# Fitting a minibinder to an adenylate/guanylate cyclase domain

A lone tyrosine, the site's only aromatic residue, sat at the end of an alanine-rich stretch of helix, with charged residues and a loop nearby. That was our surface, on an adenylate/guanylate cyclase domain-containing protein from the Terrabacteria group.

The target: MHPDAERVDELVGSRSPRARGRTMPPIADHAEAEAVASVILFTDVVDSTRLTEELGTARYRERARRLEAIVTATMAAYGGRIVSGINLGDGFIGLFPSVERAIGAARRCVQDSAPTGLHLHLGVHAGDIIVDGPRIFGTPVNFAARICNLTGPDEILVSETVRGLTSASVDIAFVDRGAHELKGIKEPQRVYAVVDAA

The starting 76-residue minibinder: SRRVSLQRLIDANGGAFLTFLKALYDLSEEEVRAAASSKVFTEEELKEIVVERAREVGLNTDPVRTFLKTVFSEVR

Computed backbone of the complex, before any changes:
């Protein structure tokens, strides 16, 4: 499973202690778990199960790890925080301070992932979430995931909320994709595809 | 030439640097930790090592360089 020692260069370490448990002393009950307005980028690999069957586990894993490195570096380069400890599979969640940063990261991920031969689903929503150490909670996270599930390969869909928050002066254009029923959400939701303005 | 401990850098960006190194080198967390133990670099040395590996694997190095800047700034 793991590669031989020649792949070990000189770099490595452990993660932060994600098990910083939920302890809420009376004085610090607003210190660890906070409601935070955030822009959520949810992305996942298109057809990962089928590709694993077609390529074999080893070849799929090689491509997928290149993709993970791309997504991780790109999200961080755009000011995003990768939510760790949730997905071991093919999905990634990034939290961004603005819609422009999240969409910029999404576009760069699509562009830079092309050489891997893998394609991405990408969904963007904005809302208040609870951040508790390495974990996040909130309806907006599920919303972003449902939007992501609507996409075709390398398509970036955003919520009405995200479109409304996007400045008209930025180099981002949208195409209305109509209203869609999203699992677990009562009302149909209007979504928009991100397209290049130039 | 300021030197930094790789152990201190690994948890940067909420663990994103660890996730990145695991993927870049195809290693487990334990293997990444073992390789990093007691290693100290200048920021330029570490950048060169990581960017070269990223290039070798076929990644666009521009976002990698920007990412590394955020990693270095966080451990101050």
């Amino acid at each position: 499973m793991h590669p031989d020692a020649e792949r070990v260069d000189e770099l490595v370490g452990s993660r932060s202690p994600r098990a910083r448990g939920r302890t809420m002393p009376p004085i610090a009950d607003h210190a660890e778990a906070e409601a935070v307005a955030s822009v959520i980028l949810f992305t996942d690999v298109v057809d990962s199960t089928r590709l694993t069957e077609e390529l074999g586990t080893a070849r799929y894993r090689e491509r997928a790890r290149r993709l993970e490195a791309i997504v991780t570096a790109t999200m961080a380069a755009y000011g995003g925080r990768i939510v760790s400890g949730i997905n071991l599979g093919d999905g990634f969640i990034g939290l961004f301070p603005s819609v422009e940063r999240a969409i910029g990261a999404a576009r760069r991920c699509v562009q830079d992932s092309a050489p891997t031969g893998l394609h991405l689903h990408l969904g963007v929503h904005a809302g208040d979430i609870i951040v508790d150490g390495p974990r996040i909670f909130g309806t907006p996270v599920n919303f972003a995931a449902r939007i992501c599930n609507l996409t075709g390969p390398d398509e970036i869909l955003v919520s009405e909320t995200v479109r409304g928050l996007t400045s008209a002066s930025v180099d981002i254009a949208f195409v209305d994709r109509g209203a869609h029923e999203l699992k677990g959400i009562k009302e149909p939701q209007r979504v928009y595809a991100v397209v290049d303005a130039a | 030439s300021r030197r930094v401990s790789l152990q201190r850098l690994i948890d940067a960006n909420g663990g994103a640097f660890l996730t990145f190194l695991k993927a870049l080198y195809d290693l487990s967390e334990e293997e990444v930790r073992a390789a990093a133990s007691s290693k100290v670099f200048t920021e330029e040395e570490l950048k060169e090592i990581v960017v070269e590996r990223a290039r070798e694997v076929g990644l666009n190095t521009d976002p990698v360089r920007t990412f590394l800047k955020t990693v270095f700034s966080e451990v101050r």

Every structure and outcome here was predicted by a model, and none was tested at the bench. Each mutant changed one binder residue in the baseline, the best design up to that point.

## T to V at position 61

We looked at target binding for the valine mutant, and it was predicted to be stronger than the starting design's. Neither residue made steady contact with the target. The pose shifted and binder L24 lost a backbone hydrogen bond to target R65, but the contacts offered no clear explanation. Valine was carried forward.

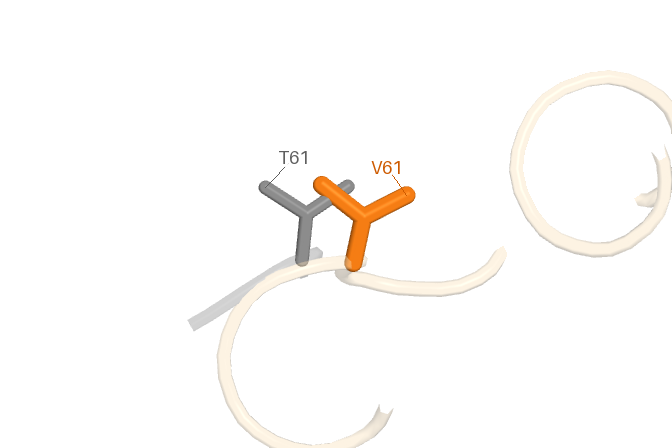
T to V at position 61, with the old side chain gray and the new one orange; target residues, blue elsewhere, are too distant to appear. Only one of the repeated predictions is pictured each time, with dashes for its possible hydrogen bonds; some don't hold up in repeat predictions, and the text doesn't count them.

## F to I at position 67

This mutant's predicted affinity sank far below the baseline. In helix 5, phenylalanine had rested on target A73 and A76, whereas isoleucine yielded no reliable pose. A broad ring probably covered those small alanines better than a shorter, branched chain could.

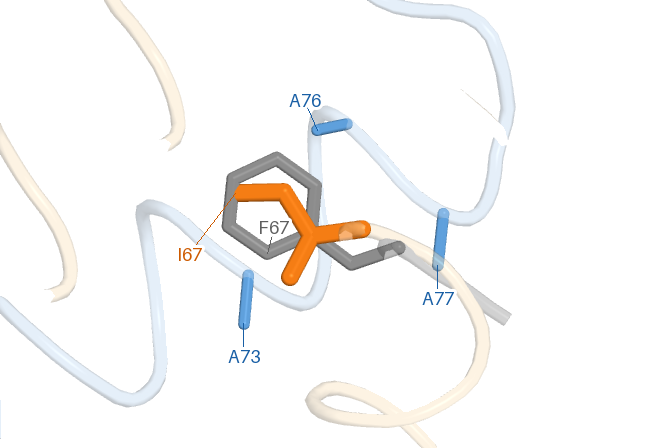
F to I at position 67, overlaid on the earlier pose beside target A73, A76 and A77.

## P to T at position 63

As for threonine, the binder ended up binding better in the model. Proline, also in helix 5, had only grazed the target. Threonine settled against target A73 and T74, and in the shifted pose binder N13 gained a hydrogen bond to the backbone of target G80. Closer packing may have helped, and the mutation stayed.

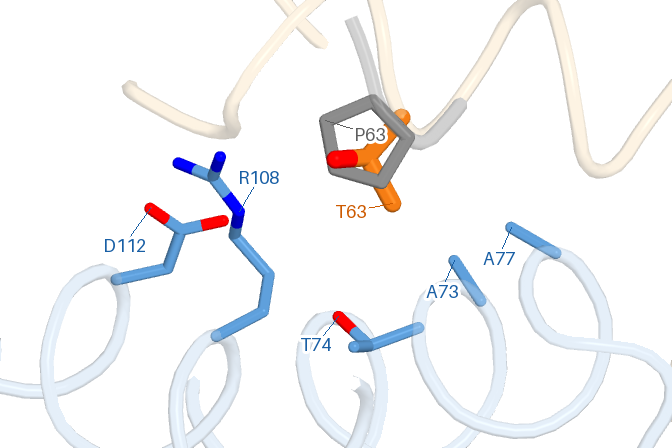
P to T at position 63, near target A73, T74 and A77.

## N to L at position 60

Here the computed binding was far weaker than the baseline's. The loop asparagine had hydrogen-bonded to target D112; leucine kept the contact without the bond. A greasy side chain beside a carboxylate was plausibly costly, even though binder T63 gained a hydrogen bond to target R108.

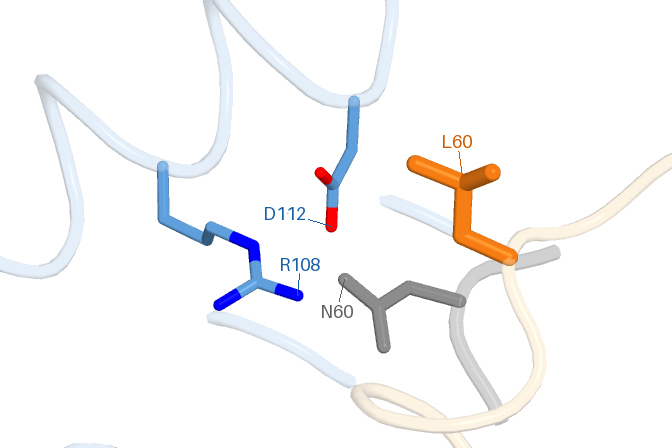
N to L at position 60, near target R108 and D112.

## L to Y at position 59

Expected affinity dropped steeply with tyrosine. This loop leucine had lain against target A69 and I70, and the mutant could not be placed with confidence. The larger, rigid ring may not have fitted that nonpolar spot.

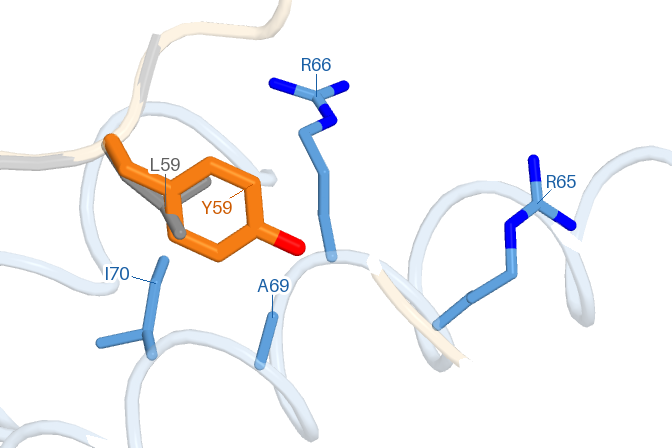
L to Y at position 59, overlaid on the earlier pose beside target A69 and I70.

## N to L at position 13

With leucine here, the modelled binder came out much worse. The loop asparagine had hydrogen-bonded to the backbone of target G80 and I82. Leucine, whose side chain cannot make such bonds, merely brushed target A76, and the pose moved. The exposed backbone apparently needed a polar partner.

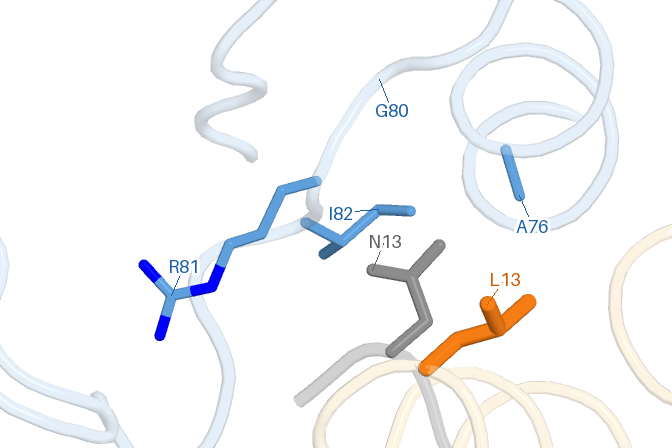
N to L at position 13, near target A76, G80 and I82.

## A to R at position 16

The arginine mutant was predicted to bind about as strongly as the baseline. Alanine, in helix 2, had touched target I82; arginine met target A76 and G79 in a different pose. The tie therefore did not show that arginine fitted the original arrangement, and alanine remained.

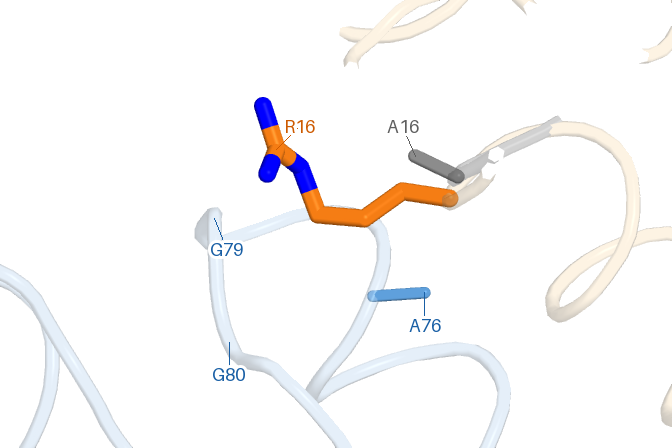
A to R at position 16, shown in the new pose near target A76, G79 and G80.

## D to W at position 26

Predicted affinity fell well below the baseline. The loop aspartate had formed a salt bridge with target R65. Tryptophan reached target P17, R61, E62 and R65, but the pose shifted and binder A23 lost its backbone hydrogen bond to that last arginine. The wider contact seemingly could not replace the charge pairing.

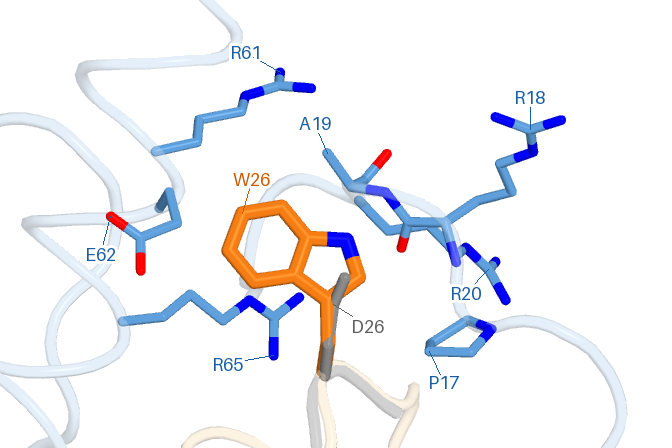
D to W at position 26, shown in the new pose near target P17, R61, E62 and R65.

## L to A at position 59

As for alanine, modelled binding ended up far worse. Leucine's contacts with target A69 and I70 gave way to no dependable pose. Taken with tyrosine, this suggested a need for a medium-sized nonpolar side chain.

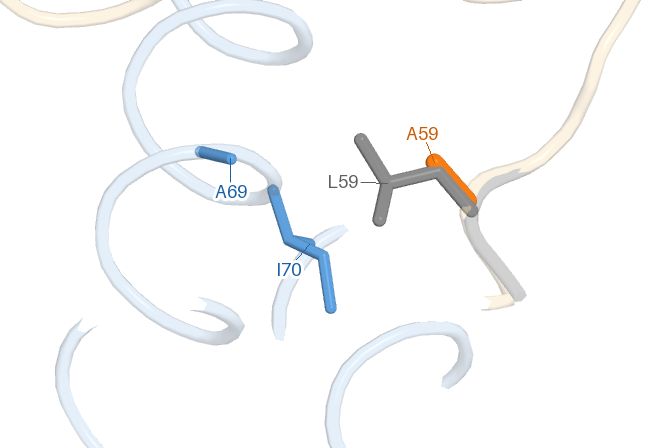
L to A at position 59, overlaid on the earlier pose beside target A69 and I70.

## F to M at position 20

The methionine mutant was computed to bind much less strongly than the baseline. Both residues reached from helix 2 to target A69 and A73, but the pose shifted, breaking the hydrogen bonds from binder A23 to target R65 and binder N60 to target D112. Perhaps the rigid ring had held the binder in register.

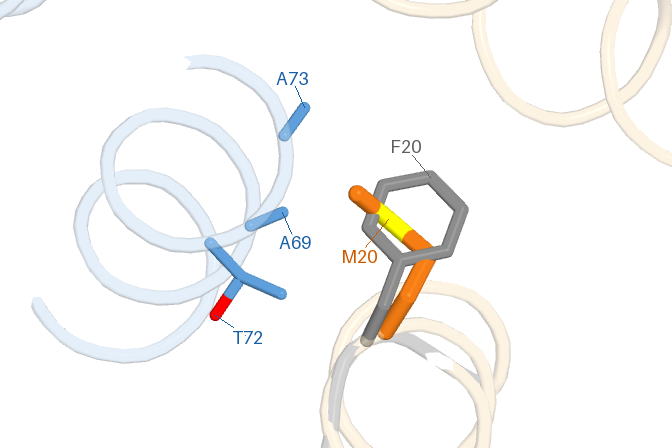
F to M at position 20, shown in the new pose near target A69, T72 and A73.

## T to I at position 63

This mutant's expected affinity rose above the baseline. Isoleucine kept threonine's contacts with target A73 and T74 and extended to target R108, with some movement of the pose. The extra nonpolar bulk likely filled the space better, and isoleucine joined the baseline.

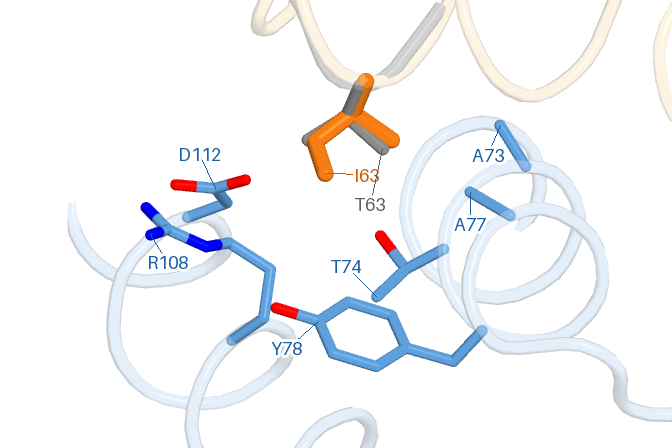
T to I at position 63, near target A73, T74 and R108.

## N to P at position 60

With proline, predicted binding ended up about where it had been. The hydrogen bond to target D112 vanished, but proline nestled against that residue and target I70, while binder D62 gained a salt bridge to target R108. These gains may have compensated as leucine's had not, so the bond looked replaceable. Asparagine stayed.

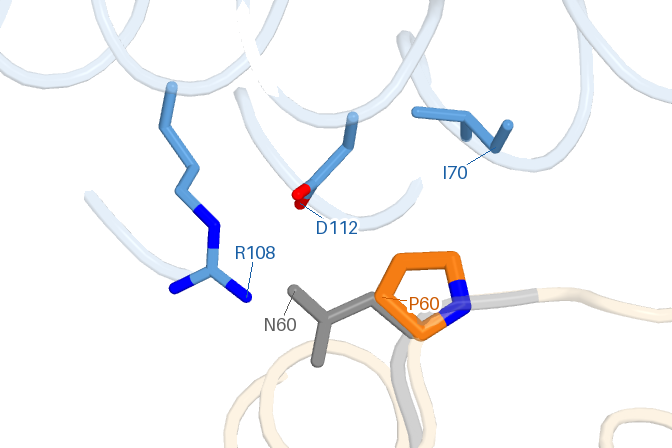
N to P at position 60, shown in the new pose near target I70, R108 and D112.

## G to N at position 14

The asparagine mutant bound more strongly than the baseline in the model. Glycine, in a loop, had made a backbone hydrogen bond to target S84. Asparagine leaned on that serine and hydrogen-bonded to the backbone of target I82, probably reinforcing the grip of its neighbour, binder N13. It was retained.

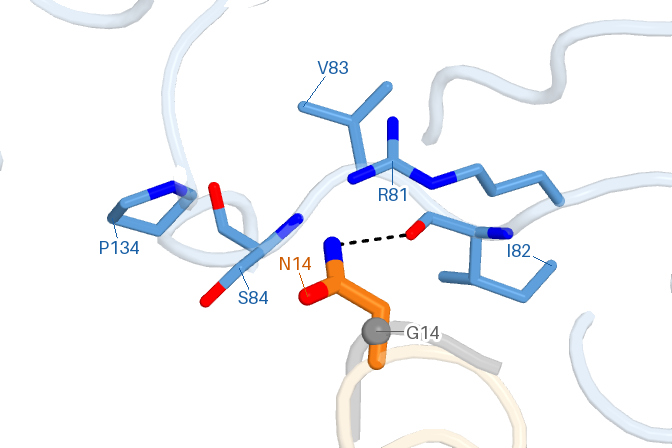
G to N at position 14, near target I82, V83 and S84.

## A to M at position 16

Computed affinity landed far beneath the baseline. Methionine added target T72, M75, A76 and R81 to alanine's contact with I82, yet binder N13 lost its hydrogen bonds to target G80 and I82. As with arginine, a long side chain seemed hard to accommodate without disturbing the interface.

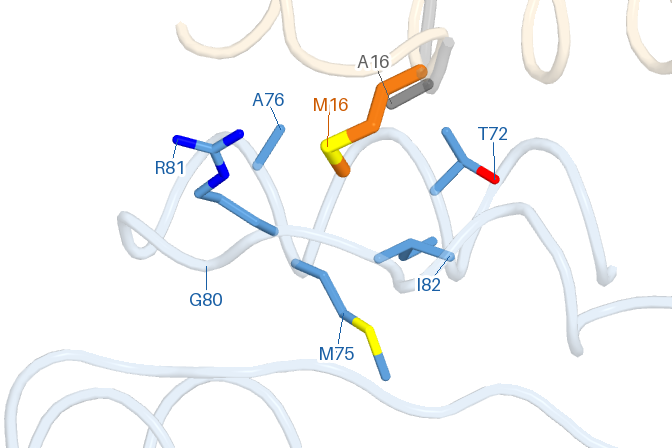
A to M at position 16, near target T72, M75, A76, R81 and I82.

## V to A at position 57

As for this mutation in helix 4, the binder was predicted to do about as well as before. Alanine lost valine's packing against target R66 but kept the backbone hydrogen bond to it, in a shifted pose. The side chain apparently mattered little, and valine remained.

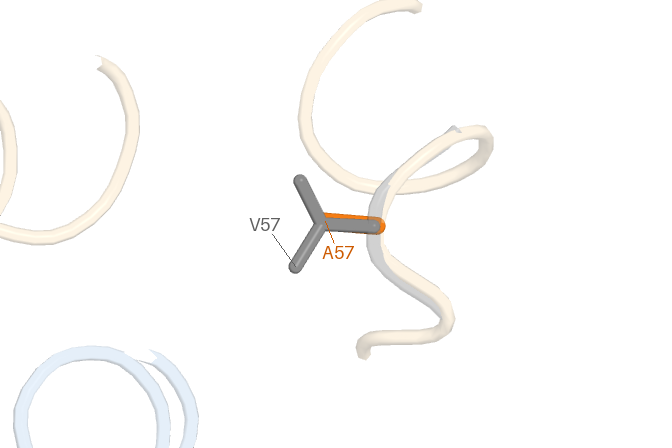
V to A at position 57, shown in the new pose with no target residue near enough to draw.

## I to A at position 63

This mutant's predicted binding was far weaker than the baseline's. Isoleucine had spanned target A73, T74 and R108, while alanine produced no trustworthy pose. A methyl group was presumably too small for a space that proline, threonine and isoleucine had filled progressively better.

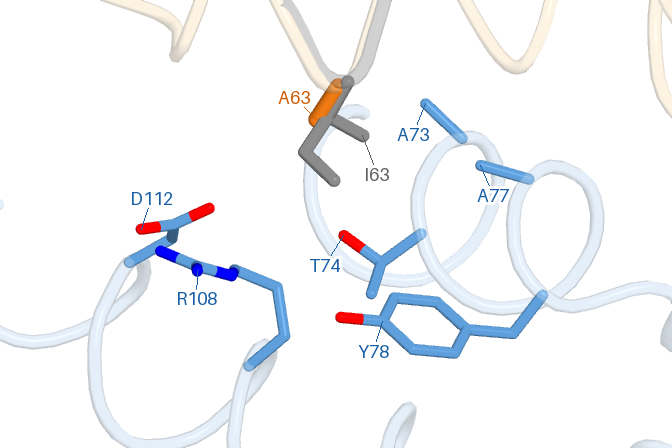
I to A at position 63, overlaid on the earlier pose beside target A73, T74 and R108.

## What this target wanted

The best design carried G to N at position 14, T to V at position 61 and, by way of threonine, P to I at position 63. Its interface was modelled with confidence, and its predicted binding far exceeded the starting design's.

Its sequence: SRRVSLQRLIDANNGAFLTFLKALYDLSEEEVRAAASSKVFTEEELKEIVVERAREVGLNVDIVRTFLKTVFSEVR

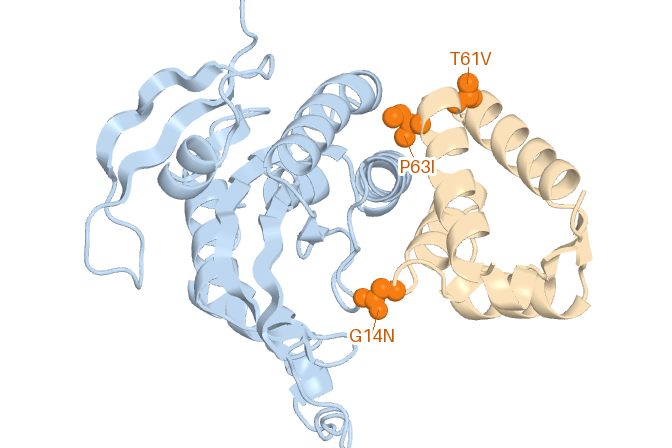
The final complex, with the target pale blue, the binder pale orange and the changed side chains as orange spheres.

The predictions favored a nonpolar centre over the target's alanine-rich helix: aromatic rings at binder positions 20 and 67, leucine at 59 and isoleucine at 63. Around it they favored polar partners, with asparagines at 13 and 14 for the target's loop backbone and aspartate at 26 for target R65. Beside target D112, binder position 60 accepted asparagine or proline but not leucine. Valine was preferred at 61 for unclear reasons, and 57 tolerated alanine.

They argued against shrinking the central side chains, putting tyrosine at 59, crowding position 16, or trading the polar anchors at 13 and 26 for hydrophobic bulk.